Designing a minibinder for an OmpA-like domain

A phenylalanine sits where a helix meets an exposed strand in the target, an OmpA-like domain-containing protein from Betaproteobacteria. The starting design, a 73-residue minibinder, pairs with that strand and rests against the helix. All structures here, and all verdicts on whether binding rises, falls or holds, are computed rather than measured.

Target: MMRRALRAGACGIMLALLAACASTPPTTVVLLPGQSGKTGAVVVRDGGTETVLSTPYASARSGGGQPIEQRTTSEPEVEKQFGETLASLPPRPTKYTLYFLSGTDKFTNETKKEVQQVLAEVAQRPAAEVVVIGHTDRVGSEHDNDKLSLQRARRVKALLIPLGIPEERIVTAGRGEREPIVPTADNVDEPKNRRVEINVR

Starting binder: MSEFEDILRDLIIEDEDGNEIFEIEEVEEAVSPDGDTIVLYIRLKTKKGKEKEPEILIAFKGDAKDLLLRLLK

Folding the sequences together gives this model.
């Protein structure tokens, strides 16, 4: 069952009544890259016809009495057509990840190289809330990992406060080993799971 | 807040195999002053704990009210 309900009541009807003298204007749909440079995939349907947009800057034109036309647009064309509208989009939540050494709240060497930039970016984002969630791999007990994950989150919070984020806007939590990025068996070392995730809203 | 949020509430979101339902975690929109262009940002909550959270950024020019969007994995 199709669940599209976005319509201006009489506007669609009035355009249909004018079809005897003119076709309806086409609608252009463009799939844009997200923050990661990747996209999802979207099906665009017009009546019984559909096409799939699955690459950055994929575009579909629908309506105007023609079959759906798929093409690829470009960043300059998107900026020309949509740039002002894109610039008015409300700030989006951004997720940042910082990695830790096993059994500690100390950052990996790789994270040390970037942590100041990451925290500065977090502090510069307009946000009502900054959510800091700690995680562990499955080495050690669940109880110890619950404590360690919260300790990691609190360390990151302590680094954010001097950068000007009000303490009351920073929420910390620990998830222990329960929410792995890479699922593992018990007691398996996994650097990608030893992390803090910062979500800026 | 916006009419798009109400309409998107009824949107069925599944992977390309039709086996999974994603939940909408966030929707943001921007509309040009003349109403001719719309930009939507959609973040999905994954049910499988995948490393990457799906996000969709879509731009429309023209009357988008009769289009059906279905998100694919």
């Amino acid at each position: 069952m199709m669940r599209r309900a976005l319509r201006a009541g009489a506007c669609g009807i009035m355009l249909a009544l004018l079809a005897a003298c003119a076709s309806t204007p086409p609608t252009t749909v463009v799939l844009l890259p997200g923050q990661s440079g990747k996209t999802g995939a979207v099906v665009v349907r017009d009546g019984g016809t559909e096409t799939v947009l699955s690459t950055p800057y994929a575009s579909a034109r629908s309506g105007g009495g023609q079959p759906i036309e798929q093409r690829t647009t470009s960043e300059p064309e998107v900026e020309k057509q949509f740039g002002e509208t894109l610039a008015s989009l409300p700030p989006r939540p951004t997720k940042y990840t910082l990695y830790f050494l096993s059994g500690t709240d100390k950052f990996t060497n790789e994270t040390k190289k970037e942590v100041q930039q990451v925290l500065a970016e977090v502090a510069q984002r307009p946000a009502a809330e900054v959510v800091v969630i700690g995680h562990t791999d499955r080495v050690g007990s669940e109880h110890d990992n619950d404590k360690l994950s919260l300790q990691r989150a609190r360390r990151v919070k302590a680094l954010l406060i001097p950068l000007g984020i009000p303490e009351e806007r920073i929420v910390t939590a620990g998830r222990g080993e329960r929410e792995p990025i890479v699922p593992t068996a018990d007691n398996v070392d996994e650097p990608k799971n030893r992390r803090v995730e910062i979500n800026v809203r | 807040m916006s009419e798009f949020e109400d309409i998107l509430r009824d949107l069925i979101i599944e992977d390309e195999d039709g086996n999974e339902i994603f939940e909408i975690e966030e929707v943001e929109e921007a509309v040009s002053p003349d109403g001719d262009t719309i930009v939507l940002y959609i973040r999905l909550k994954t049910k499988k704990g995948k490393e990457k959270e799906p996000e969709i950024l879509i731009a429309f020019k023209g009357d988008a009210k009769d289009l059906l969007l279905r998100l694919l994995k």

That phenylalanine is target F82. Target residues are always labelled as such, and all others belong to the binder. Each candidate is made from and compared with the template, the best design so far, and its mutations carry forward only if it becomes the new template.

1. Real talk: are E26->M, E29->V, S32->N and L68->W bad news for binding? Prediction: No, the news is neutral. M26 settles against target R92 and P93, which the glutamate only grazes, while V29 and N32 remain peripheral. W68 reproduces leucine's contacts with target R45, and T37 trades its hydrogen bond to target T85 for packing. The template stays.

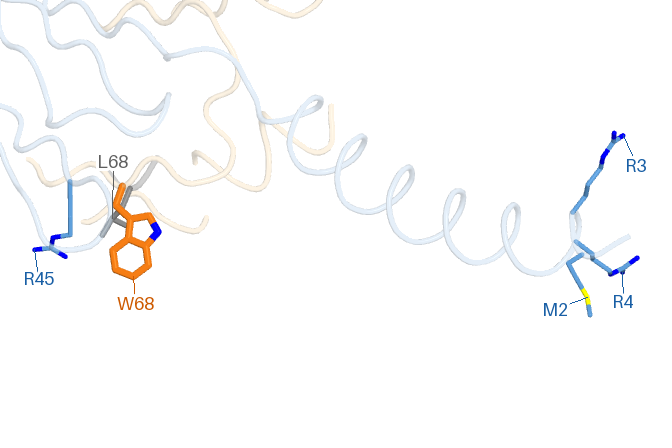
L68->W near target R45 and R3, with the old side chain gray, the new one orange and target residues blue. These views use one predicted model apiece and draw its polar contacts as dashes; the text counts only contacts that most of the models share.

2. My budget covers only improved binders. Does the candidate with F4->Y, A59->S, D63->S and R70->A qualify? Prediction: It doesn't; modelled binding drops sharply. No reliable complex emerges. In the template, A59 on the third strand pairs with the backbone of target V30 and touches target F82, a greasy setting that may disfavor serine. The other mutations could also contribute.

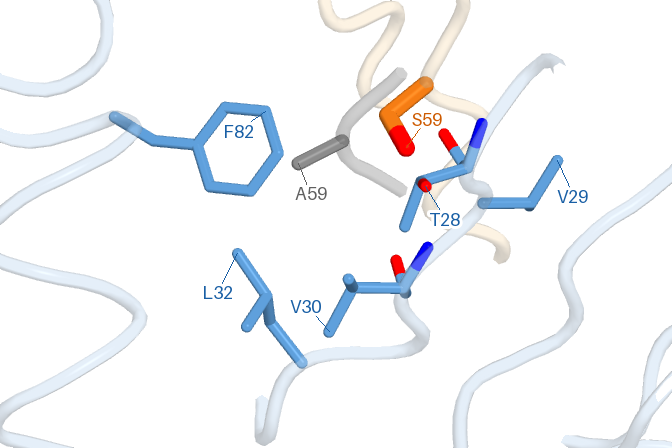
A59->S, overlaid on the template's pose, with target V30, L32 and F82.

3. Is the effect of F4->D, D10->T, Y41->K and E55->L on affinity positive, negative or null? Prediction: Negative. The binder's placement becomes uncertain. Y41 lies against target R92 in the template, so lysine might be repelled there, and leucine cannot replace E55's side-chain hydrogen bond to the backbone of target Q35.

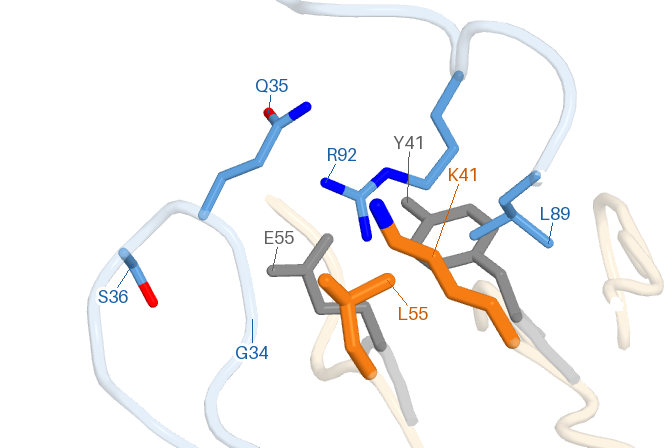
E55->L and Y41->K, overlaid on the template's pose, with target Q35, L89 and R92.

4. What is the expected binding outcome of D10->E and L69->F? Prediction: Probably unchanged binding. On the fourth strand, F69 covers target V42 just as leucine does, suggesting room for a ring but little reward. E10 only brushes target R3.

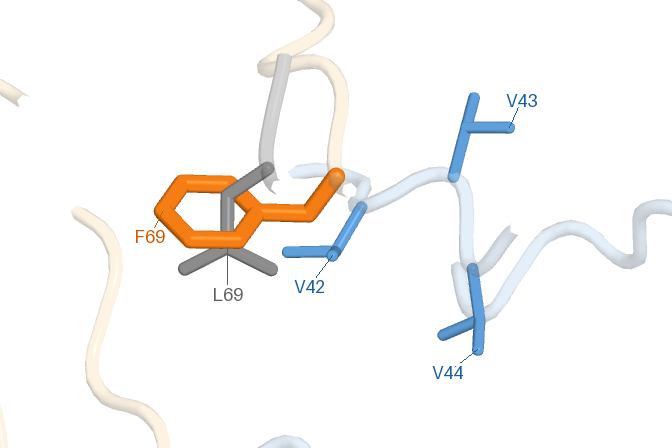
L69->F beside target V42, V43 and V44.

5. Could you kindly tell me whether the candidate with D10->I, V39->A, F60->K and G62->F should keep, gain or lose binding? Prediction: Likely to lose a great deal. It has no dependable pose. In the template, V39 nestles against target T85, L86 and L89, and F60 covers target V29. Shrinking one and charging the other plausibly weakens both hydrophobic patches.

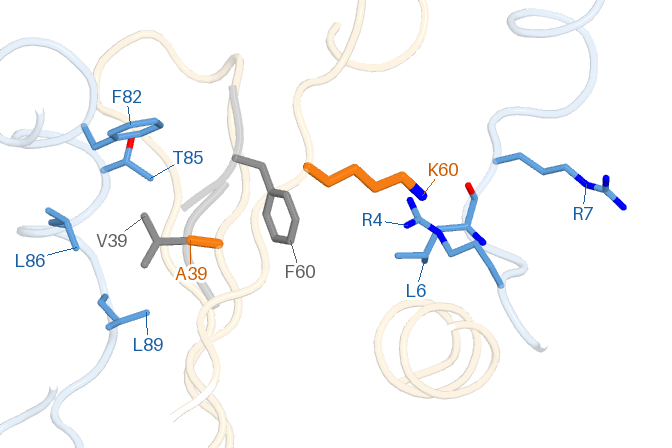
F60->K and V39->A, overlaid on the template's pose, with target F82, T85, L86 and L89.

6. Frankly, are F4->L and V39->Y bad news? Prediction: Yes, binding is expected to suffer badly. The complex cannot be modelled with confidence. F4 has no steady target contact, so suspicion falls on the second strand, where tyrosine may be too bulky for valine's place against the target helix.

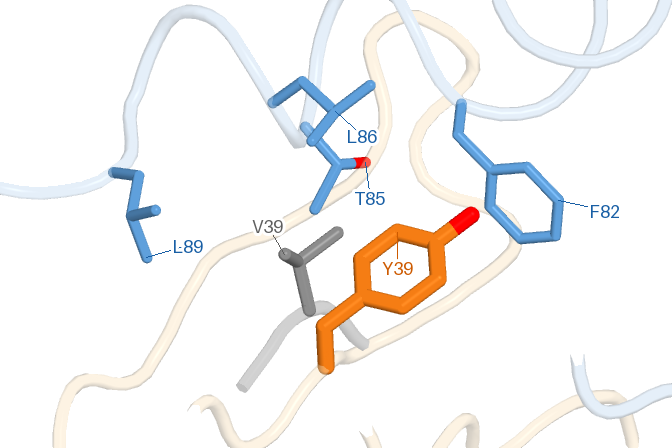
V39->Y, overlaid on the template's pose, with target F82, T85, L86 and L89.

7. I can fund only gains in binding. Do E26->Q, E55->L, F60->L and L69->N make the cut? Prediction: They don't; computed binding goes down. The binder shifts, L55 lacks the hydrogen bond to target Q35, and polar N69 leaves target V42. R43 also loses its bond to the backbone of target P93, although L60 still reaches target V29.

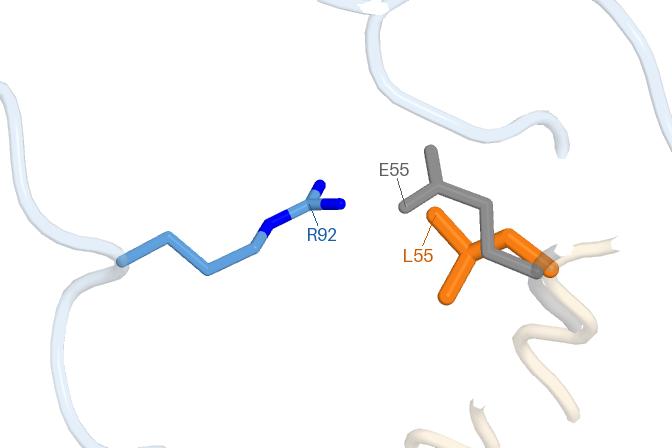
E55->L with target R92, the old binder overlaid on the new pose.

8. Do Y41->W and D66->N have a positive, negative or null effect on affinity? Prediction: Positive. Tyrosine on the second strand contacts target R92, whereas the broader tryptophan spans target R92 and P93. E25 also gains a salt bridge to target K95. N66 makes no steady contact, so the larger ring is the likelier cause. This candidate becomes the template.

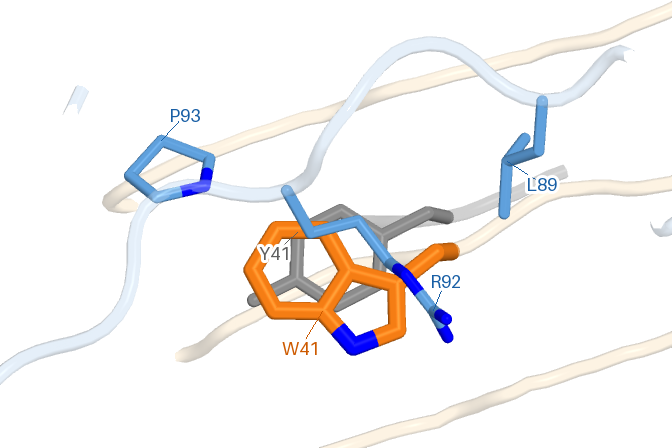
Y41->W beside target L89, R92 and P93.

9. What should we expect from E28->Y, E53->S, A59->L and G62->D? Prediction: Probably much weaker binding. No trustworthy pose remains. In the template, E28 lies along target L89, P90 and R92, and E53 forms a salt bridge with target K95. Serine removes that charge pairing, while Y28 and L59 may crowd the interface.

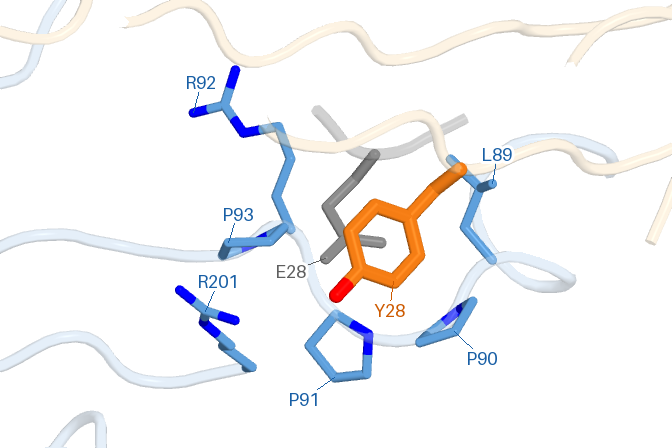
E28->Y beside target L89, P90, R92 and P93.

10. May I ask whether binding is kept, gained or lost with E16->Q, V39->Q, E51->K and F60->W? Prediction: A large loss is likely. With no convincing complex, the reasons are inferred. Q39 brings a polar amide to target L86 and L89, K51 could repel target K192, and W60 may be oversized beside target V29.

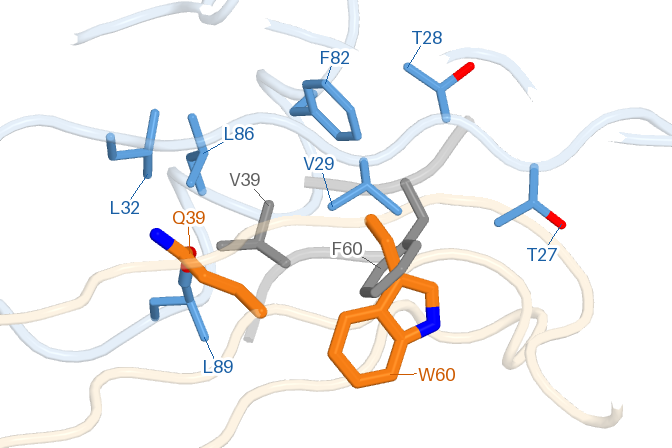
V39->Q and F60->W with target V29, F82, L86 and L89.

11. Honestly, do G49->A and A59->K spell trouble? Prediction: Yes, modelled binding suffers greatly. The binder shifts, and position 59 pairs with the backbone of target T28 instead of target V30. K59 still touches target F82 and bonds to target Q81, but E25's salt bridge disappears, as does loop residue 49's faint contact. Lysine seems too long for alanine's niche.

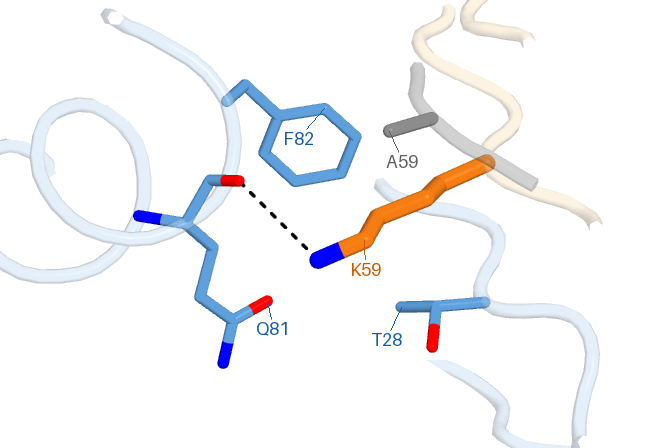
A59->K with target T28, Q81 and F82, the old binder overlaid on the new pose.

12. Only stronger binders fit my budget. Does the candidate with E51->L, L57->F, D63->S and L67->V qualify? Prediction: It qualifies; computed binding goes up. On the third strand, F57 keeps leucine's backbone pairing and packing with target L32 and also reaches target L86, L89 and R92, apparently filling the space between strand and helix. In the following loop, V67 meets target T27 and V44, and S63's backbone bonds to target T27. L51 loses touch with target K192. All four mutations enter the template, their separate effects unresolved.

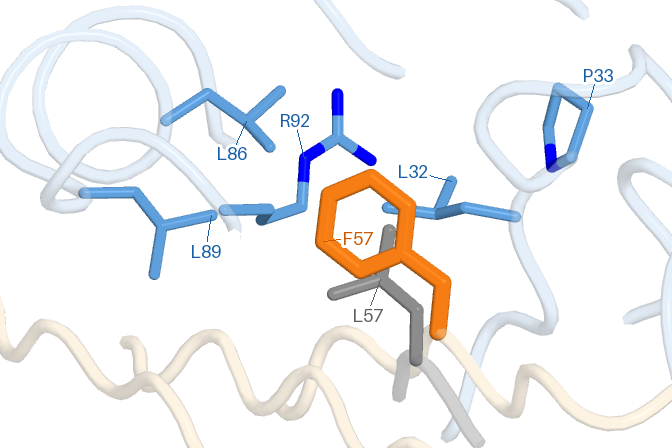
L57->F among target L32, L86, L89 and R92.

13. Positive, negative or null: how do I58->L and L68->K affect affinity? Prediction: Positive. Position 58 switches from target V42 to target L31. K68 retains the backbone pairing with target R45 but gives up leucine's packing there. Contacts are also lost elsewhere, so they do not readily explain the gain. Both mutations join the template.

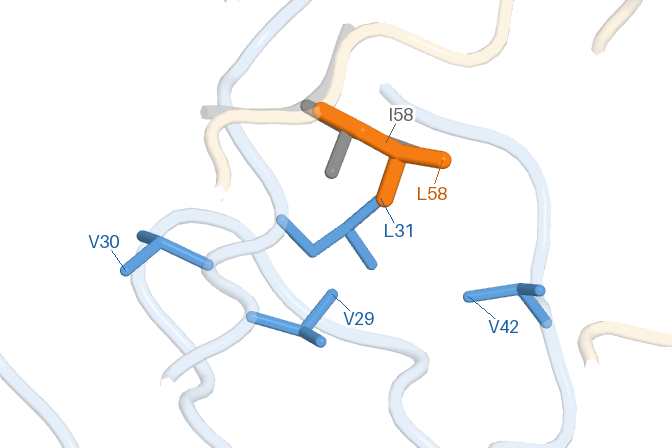
I58->L beside target V29, L31 and V42.

14. What binding outcome is expected from W41->Y and K68->L? Prediction: Probably diminished binding. Both restore starting residues. L68 again leans on target R45, but Y41 and E28 lose target P93, and E26 loses its bonds to target N199 and R201. Together with candidate 8, this points toward tryptophan at 41, though neither tests it alone.

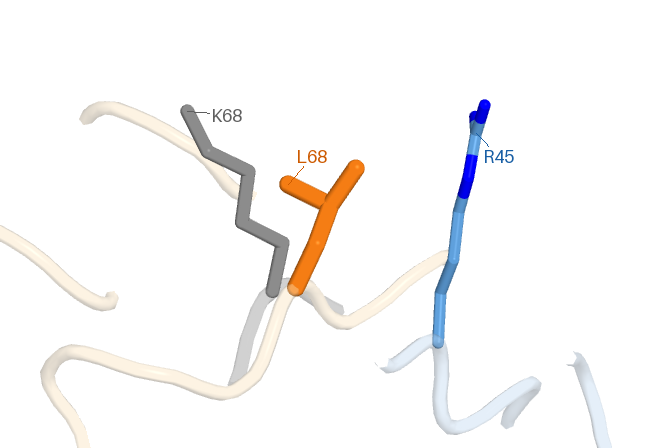
K68->L beside target R45.

15. I would be grateful to know: do G35->Q, E53->W, A59->Q and V67->E preserve, raise or lower binding? Prediction: Likely to lower it substantially. The binder finds no reliable placement. Glutamine may overfill the space beside target F82, while glutamate puts a charge where V67 meets target T27 and V44.

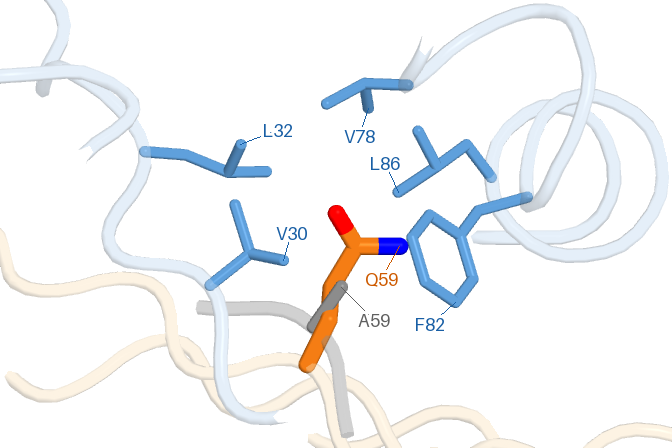
A59->Q among target V30, L32, F82 and L86.

16. Plainly put, are F60->N and V67->G bad news? Prediction: Yes, expected binding falls steeply. No pose is well supported. Polar asparagine replaces the ring on target V29, and glycine leaves no side chain for target T27 and V44, so lost hydrophobic packing is a plausible cause.

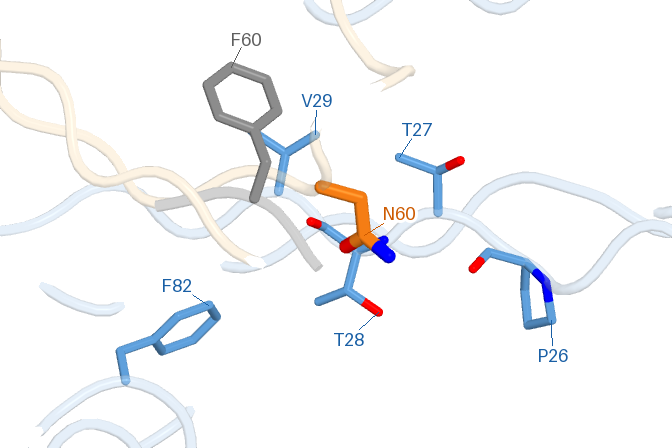
F60->N, overlaid on the template's pose, with target T27, T28 and V29.

The best design is candidate 13, predicted to bind far better than the start and modelled with a confident interface. It carries Y41->W, E51->L, L57->F, I58->L, D63->S, D66->N, L67->V and L68->K.

Final binder: MSEFEDILRDLIIEDEDGNEIFEIEEVEEAVSPDGDTIVLWIRLKTKKGKLKEPEIFLAFKGSAKNVKLRLLK

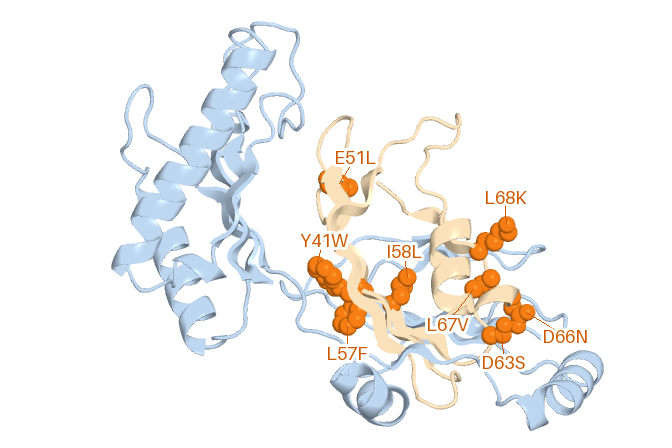
The final complex, with the target pale blue, the binder pale orange and side chains that differ from the start as orange spheres.

What does this target want from a binder? The predictions favor backbone pairing along two target strands: binder positions 57, 59 and 61 with target L32, V30 and T28, and positions 68, 70 and 72 with target R45, V43 and A41. On that frame they favor phenylalanine at 57 to bridge strand and helix, and tryptophan at 41 over target R92 and P93. Hydrophobic L58, F60 and V67 cover target L31, V29 and V44, while leucine or phenylalanine at 69 suits target V42. Around the rim, E25 and E26 complement target K95 and R201, and E55 bonds to target Q35.

Against the target helix, the predictions favor compact nonpolar residues, valine at 39 and alanine at 59. Every candidate that replaces either fares far worse, although each carries other mutations too. The modelling therefore argues against resizing or adding polarity at those two positions, replacing F60, or stripping the hydrophobic side chains from 67 and 69.